# Editing a minibinder against a TfoX N-terminal domain-containing protein

The target is a TfoX N-terminal domain-containing protein from Actinomycetospora.

Target sequence: MGAEESFEALATEQLAVPGVTRRSMFGRDTLLVDGHPYAFRDGERVTLKHPAAGELVAAGRGVVPVMGSRAMRGWVAVPLGSSSLSGLAELAAAARGHLAS

Starting binder: PTKRERVLRAIRELIEDLIRPLRNFIRSLRSGSGGNRAEIRAEFRDEVGKAAMGFVLELDEVERSD

Here is the predicted structure of the unmutated complex.
């Protein structure tokens, strides 16, 4: 399954949750909860604001995203094509819960 | 750092992130008169988009830290 298809499946599932919206932000397909971005597609990866981002990076499950010269600590970029939908959904739900609570 | 200091830092970083893309864009237009102008403009837009996204996400983080 390609990265675009994987993100589309993830987004469809996330949009079923009350308070979740989806919009393009500077060319990046983005999921928001109560107006706060928590996940966006950037090429072959989904970038998530995750409470365990540092641990995920340390475990080799993703990388720290860099936007311009800005290293986005607290975020983790995870490959879409090599991740299961259930794995992505679990990460996204944790990211959403972190922001919504 | 204070909320004000974080916002000012985020603004400074945005400005710094835009300088190189602007210089590269101008240099590419000066040296290129051929058929790659659309590519030059697309590359510039992508670089500016990355900087803008990083900035907006940082501001959202500052807002939530209150």
């Amino acid at each position: 399954m390609g990265a675009e298809e994987s993100f589309e499946a993830l987004a469809t599932e996330q949009l079923a949750v009350p308070g979740v919206t989806r919009r393009s932000m500077f060319g990046r397909d983005t999921l928001l909860v109560d107006g706060h971005p928590y996940a966006f597609r950037d090429g072959e990866r989904v970038t998530l604001k995750h409470p365990a981002a540092g641990e995920l990076v340390a475990a080799g499950r993703g990388v720290v995203p860099v936007m311009g010269s800005r290293a986005m600590r607290g975020w983790v970029a995870v490959p879409l094509g090599s991740s299961s939908l259930s794995g992505l959904a679990e990460l996204a739900a944790a990211a959403r819960g972190h922001l919504a609570s | 750092p204070t909320k004000r200091e974080r916002v000012l830092r985020a603004i400074r970083e945005l400005i710094e992130d835009l300088i190189r893309p602007l210089r590269n864009f101008i240099r590419s237009l000066r040296s290129g008169s051929g058929g790659n102008r659309a590519e030059i403009r697309a590359e510039f837009r992508d670089e500016v988009g990355k900087a803008a996204m990083g900035f907006v996400l940082e501001l959202d983080e500052v807002e939530r830290s209150d």

All structures and binding effects described here are computed predictions, not measurements.

## A52L

Ala52, in the binder's second helix, rests against the target's loop residue Phe26. Changing it to leucine is predicted to be harmless but no improvement, so the starting design remains the reference, the best design so far. Leu52 meets the same ring, and binder Lys50 picks up target Met67. The extra bulk apparently fits without finding a new partner.

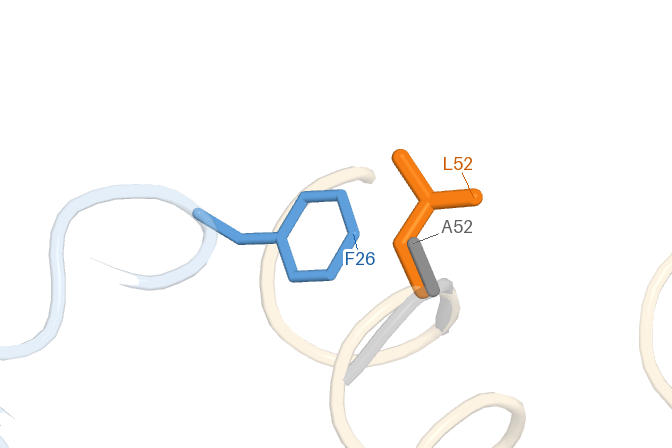
A52L beside target Phe26, with the old side chain in gray, the new one in orange and target residues in blue. Here and below, any dashes link polar atoms that lie close in one sampled model; the text follows the consensus of the predictions, so the two can differ.

## F55Y

Binder Phe55, also in the second helix, only grazes the target's loop residue Arg70. With tyrosine here, predicted affinity is essentially unchanged and the reference stays. Tyr55 is just as peripheral, so its hydroxyl seems to add nothing useful.

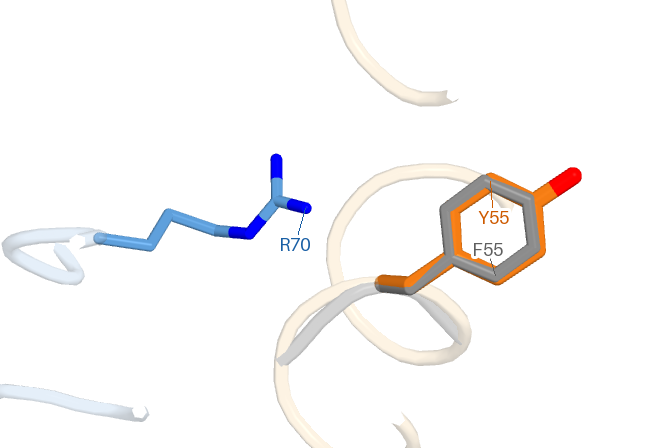
F55Y near target Arg70.

## G49A + D60I

Both positions lie in the binder's second helix. Gly49 skims target Phe26 and Arg28, while Asp60 lies against target His36 and hydrogen-bonds to it. The mutant ranks level with the reference and is not kept.

Ala49 now packs against Phe26, and Ile60 trades His36 for target Pro37. Binder Gly54 also loses its backbone hydrogen bond to target Arg70. New nonpolar contacts may offset the lost polar ones, though the edits cannot be judged separately.

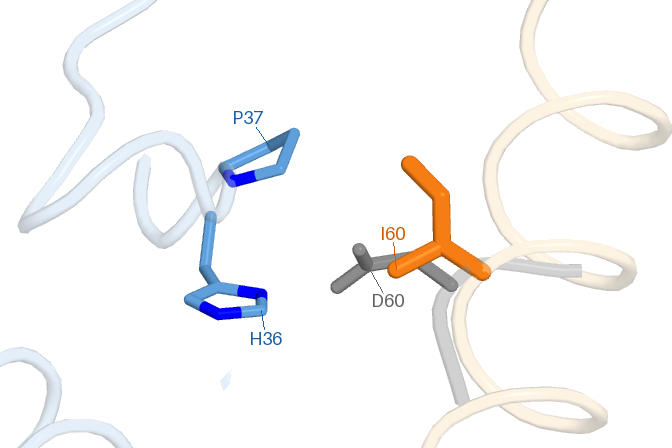
D60I with target His36 and Pro37.

## L14I + F55L

Leu14 in the binder's first helix and Phe55 in its second each make only glancing contact with target Arg70. Together, these edits give a predicted loss and are dropped.

Both replacements still just brush Arg70. The Gly54 hydrogen bond disappears, but that also happens in the neutral previous mutant, so the contacts explain little. One possibility is poorer packing within the binder, with a β-branched residue in one helix and a smaller side chain in the other.

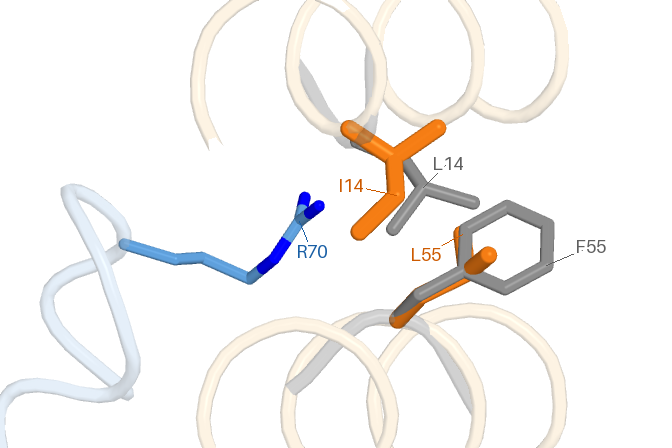
L14I and F55L near target Arg70.

## E13Y + D60S

Glu13, in the binder's first helix, forms a salt bridge with target Arg70, and Asp60 supplies the hydrogen bond to target His36. This pair is predicted to be harmful, leaving the reference in place.

Tyr13 lies against Arg70 without the charge pairing, and Ser60 hardly reaches His36. Binder Arg64 loses its packing on His36 too, and the Gly54 hydrogen bond is absent. Loosening two regions at once is a plausible cause, but neither edit can be blamed alone.

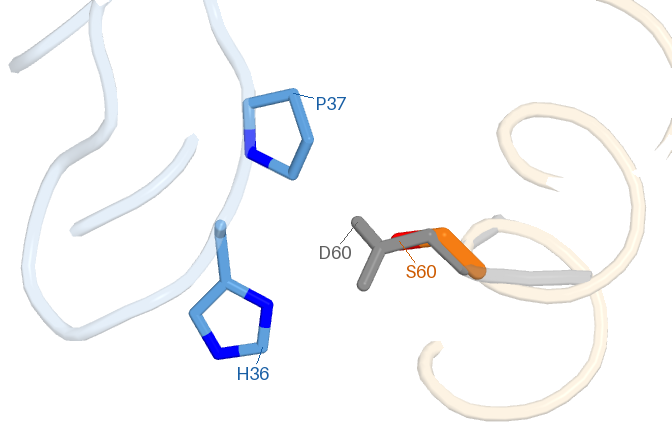
D60S with target His36 and Pro37.

## L57F

Leu57, in the binder's second helix, sits in a hydrophobic patch formed by target Pro37, Phe40, Met72 and Trp75. The phenylalanine mutant ranks worse and is set aside.

Phe57 keeps those partners and reaches target Met25, but binder Met53 loses Met25 in turn. The Gly54 hydrogen bond goes, and binder Lys50 ends up near the like-charged target Arg28. The ring probably crowds a space that leucine already fills well, so touching more residues need not mean a better fit.

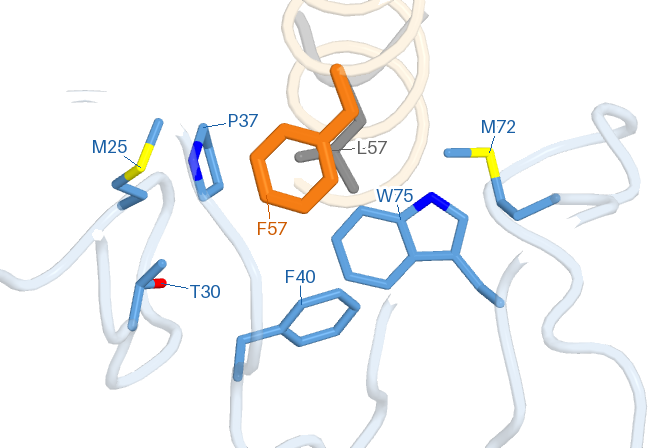
L57F among target Met25, Thr30, Pro37, Phe40, Met72 and Trp75.

## P21A

Pro21 lies within the binder's first helix and has no persistent contact with the target. Replacing it with alanine raises predicted affinity, and this mutant becomes the reference.

Ala21 stays clear of the target as well. Binder Lys50 gains Met67 and approaches Arg28 on the target, but both changes also accompany the unfavorable L57F, so they are a poor explanation. More likely the helix itself benefits: proline lacks the amide hydrogen needed for helical hydrogen bonding, whereas alanine is an excellent helix former.

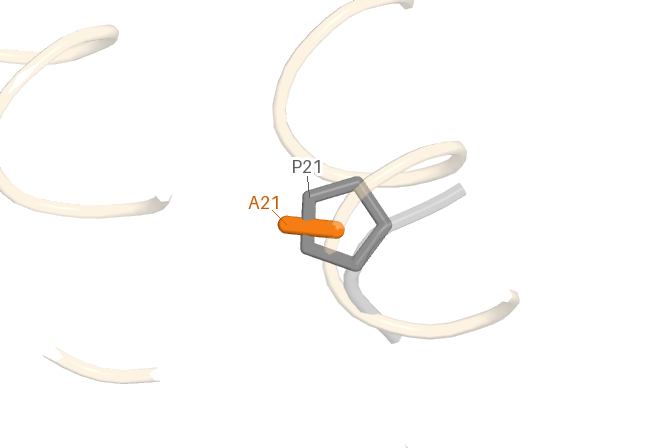
P21A, with no target residue close enough to be drawn.

## E13T + R64L

In the new reference, binder Glu13 still pairs with target Arg70. Arg64, near the binder's C-terminus, contacts target His36 and Leu99 and hydrogen-bonds to the Leu99 backbone. The combination is predicted to be helpful and is carried forward, so the reference now holds P21A + E13T + R64L.

Thr13 packs against Arg70, which now forms salt bridges with binder Asp17 and Glu58 and loses its hydrogen bond to Gly54. Leu64 keeps His36 and gives up Leu99. The rearranged charge pairing may suit Arg70 better, and leucine removes a positive charge that lies near target Lys49 in the starting design. Either edit, or both, could be responsible.

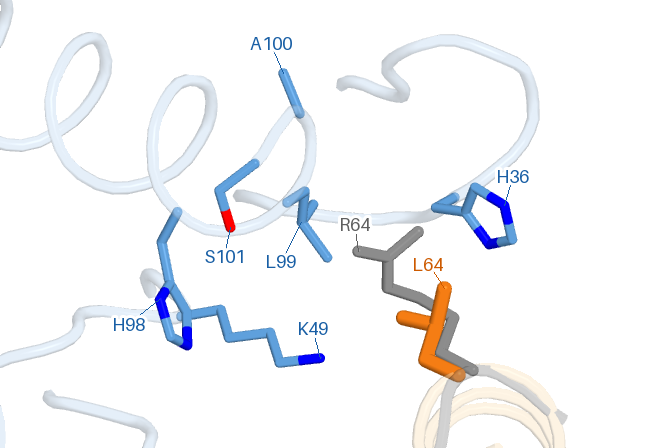
R64L with target His36, Lys49, His98, Leu99, Ala100 and Ser101.

## S28A + M53I

Binder Ser28, in the first helix, makes no lasting contact with the target. Met53, in the second, stretches across target Met25, Phe26, Arg28, Phe40 and Met67. There is no clear predicted gain or loss, and the reference stands.

Ala28 remains off the interface. The shorter Ile53 keeps Arg28, Phe40 and Met67 but lets go of Met25 and Phe26. Binder Val56 takes up Met25, and binder Asp46 adds a backbone-mediated hydrogen bond with Arg28, so the neighbors may be making up the difference.

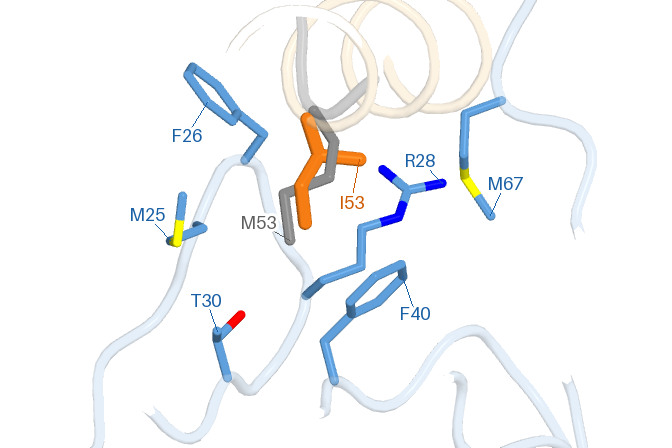
M53I among target Met25, Phe26, Arg28, Thr30, Phe40 and Met67.

## A51P

Binder Ala51 sits in the middle of the second helix, in marginal contact with target Arg70. Proline here brings a large predicted loss, and the edit is discarded.

The mutant cannot be placed on the target with confidence, so there are no new contacts to interpret. Proline probably kinks or breaks the helix that presents Met53, Val56 and Leu57. This would be the converse of P21A.

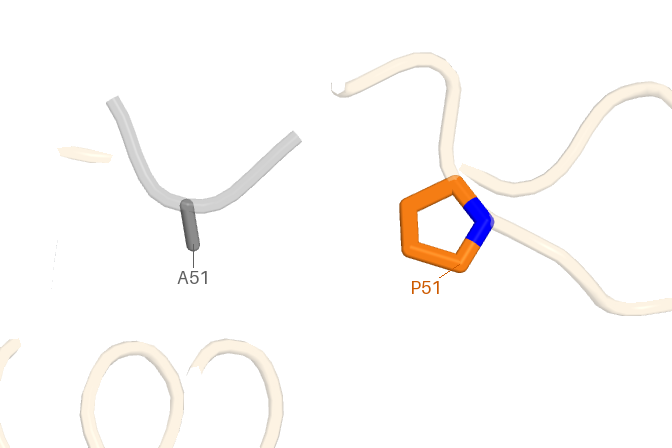
A51P laid onto the earlier design's pose, with no target residue close enough to be drawn.

## A52L + L57V

Binder Ala52 touches target Phe26, and Leu57 occupies the patch of target Pro37, Phe40, Met72 and Trp75. The pair is predicted to be harmless, without displacing the reference.

Leu52 stays on Phe26, while Val57 retains only Met72 and Trp75. Binder Glu61 gains a hydrogen bond to Trp75, and binder Lys50 packs against target Arg28, which may compensate. Position 57 seems to accept shrinking more readily than growing, although valine is tested only alongside A52L.

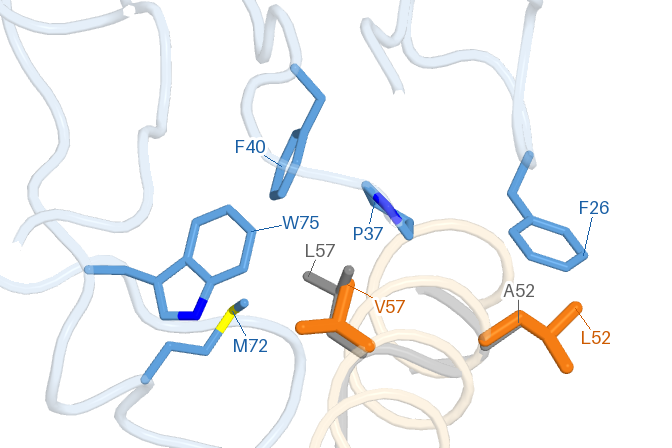
L57V and A52L with target Phe26, Pro37, Phe40, Met72 and Trp75.

## F55Y on the updated reference

Binder Phe55 still sits at the fringe of target Arg70, whose partners have since changed. The tyrosine mutant ranks about the same as the reference and is not adopted. Tyr55 again only skims Arg70, suggesting that the two rings are interchangeable here.

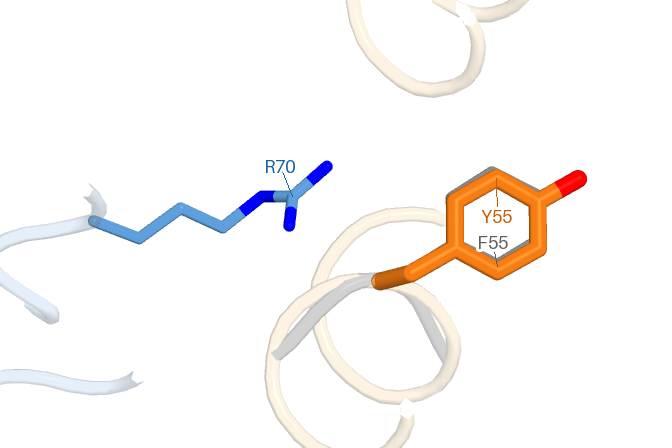
F55Y beside target Arg70.

## A52L on the updated reference

This time the edit comes without L57V, again replacing the binder alanine that meets target Phe26. Predicted affinity holds steady, so Ala52 stays. Leucine touches the same ring and nothing new, which suggests that alanine already supplies what this spot needs.

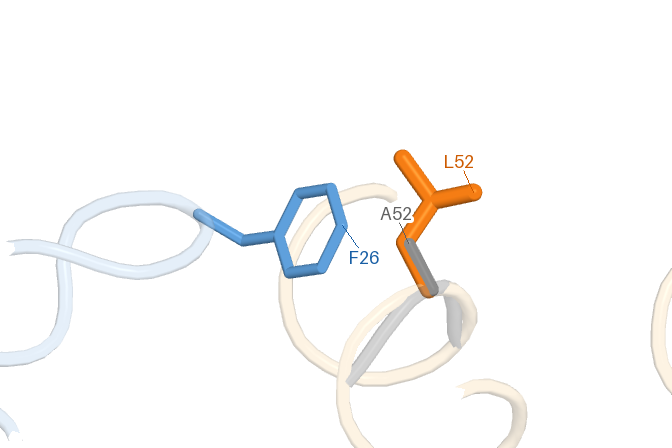
A52L against target Phe26.

## G54A

Binder Gly54, in the second helix, lightly touches the target loop carrying Met67, Arg70 and Met72. Predicted affinity is lower with alanine, and the glycine is retained.

The new methyl group presses on Arg70 and Met72, while binder Asp17 loses both its salt bridge to Arg70 and its packing on target Ser69. Binder Glu61 gains packing on target Lys49, and binder Asp46 moves away from target Asp42, evidently without making up for this. Alanine usually suits a helix better than glycine, but here the absence of a side chain probably lets the loop settle against the binder.

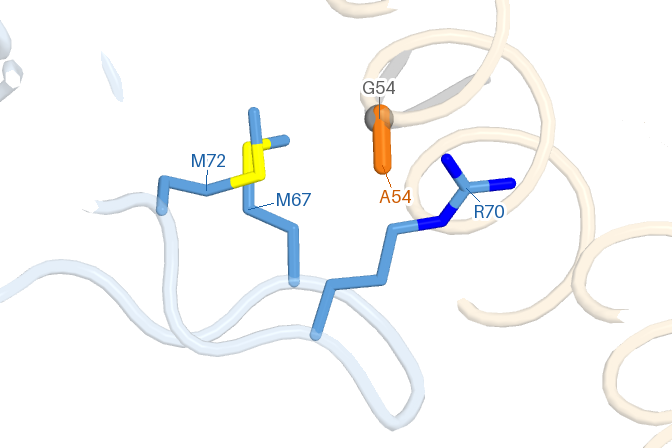
G54A with target Met67, Arg70 and Met72.

## D46Q

Binder Asp46, in the second helix, forms a salt bridge with target Arg28 but also lies close to the negatively charged target Asp42. Glutamine is predicted to be neutral, so the reference is unchanged.

Gln46 has little contact with Arg28. Binder Lys50 is no longer near that arginine, and binder Glu61 hydrogen-bonds to target Trp75. Removing the charge gives up an attraction and a repulsion together, and these may roughly cancel.

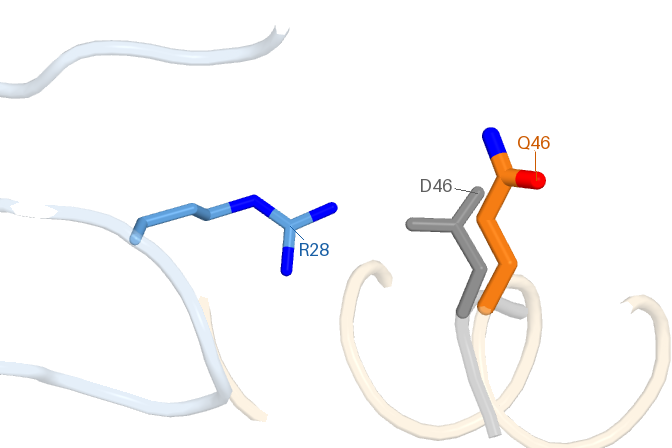
D46Q near target Arg28.

## E47D + M53I

Glu47, in the binder's second helix, has no consistent target partner, while Met53 spans target Met25, Phe26, Arg28, Phe40 and Met67. The mutant ranks neither better nor worse and is not taken forward.

Asp47 stays off the interface. Ile53 loses only Met25 this time, and binder Val56 again covers it. The two M53I mutants suggest that this surface accepts more than one hydrophobic shape.

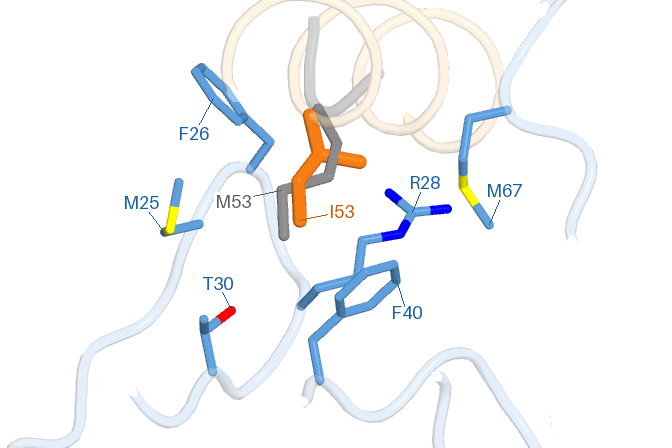
M53I with target Met25, Phe26, Arg28, Thr30, Phe40 and Met67.

## What this target wants from a binder

The best design overall carries E13T + P21A + R64L. It ranks better than the start, and its interface is predicted with confidence.

Final binder: PTKRERVLRAIRTLIEDLIRALRNFIRSLRSGSGGNRAEIRAEFRDEVGKAAMGFVLELDEVELSD

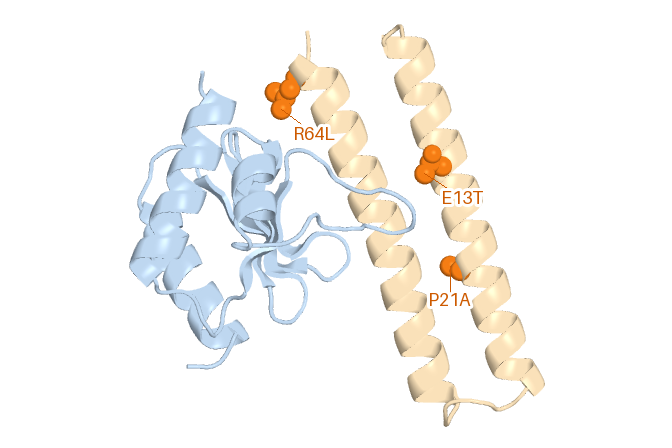
The whole final complex, with the target in pale blue, the binder in pale orange and the side chains that differ from the start as orange spheres.

The predictions favor an aliphatic face on the binder's second helix. Met53 covers the target surface around Met25, Phe26, Phe40 and Met67, Ala52 and Val56 meet Phe26, and Leu57 fills the patch by Met72 and Trp75. Leucine at 52, isoleucine at 53 and valine at 57 are tolerated in the mutants tried, without predicted benefit.

Around that face, the preferred design sets acidic residues against the target's basic ones. Asp17 and Glu58 pair with Arg70, Glu61 with Lys49, and Asp46 with Arg28, though that last pairing appears dispensable. Asp17 also hydrogen-bonds to target Ser69, and Asp60 to target His36. Thr13 against Arg70 and Leu64 against His36 are favored as a pair, with their separate contributions unknown.

Finally, the predictions favor unbroken helices and room for the target's Arg70 loop. That means keeping Gly54 and avoiding proline at 21 or 51, phenylalanine at 57, and the combinations L14I + F55L and E13Y + D60S.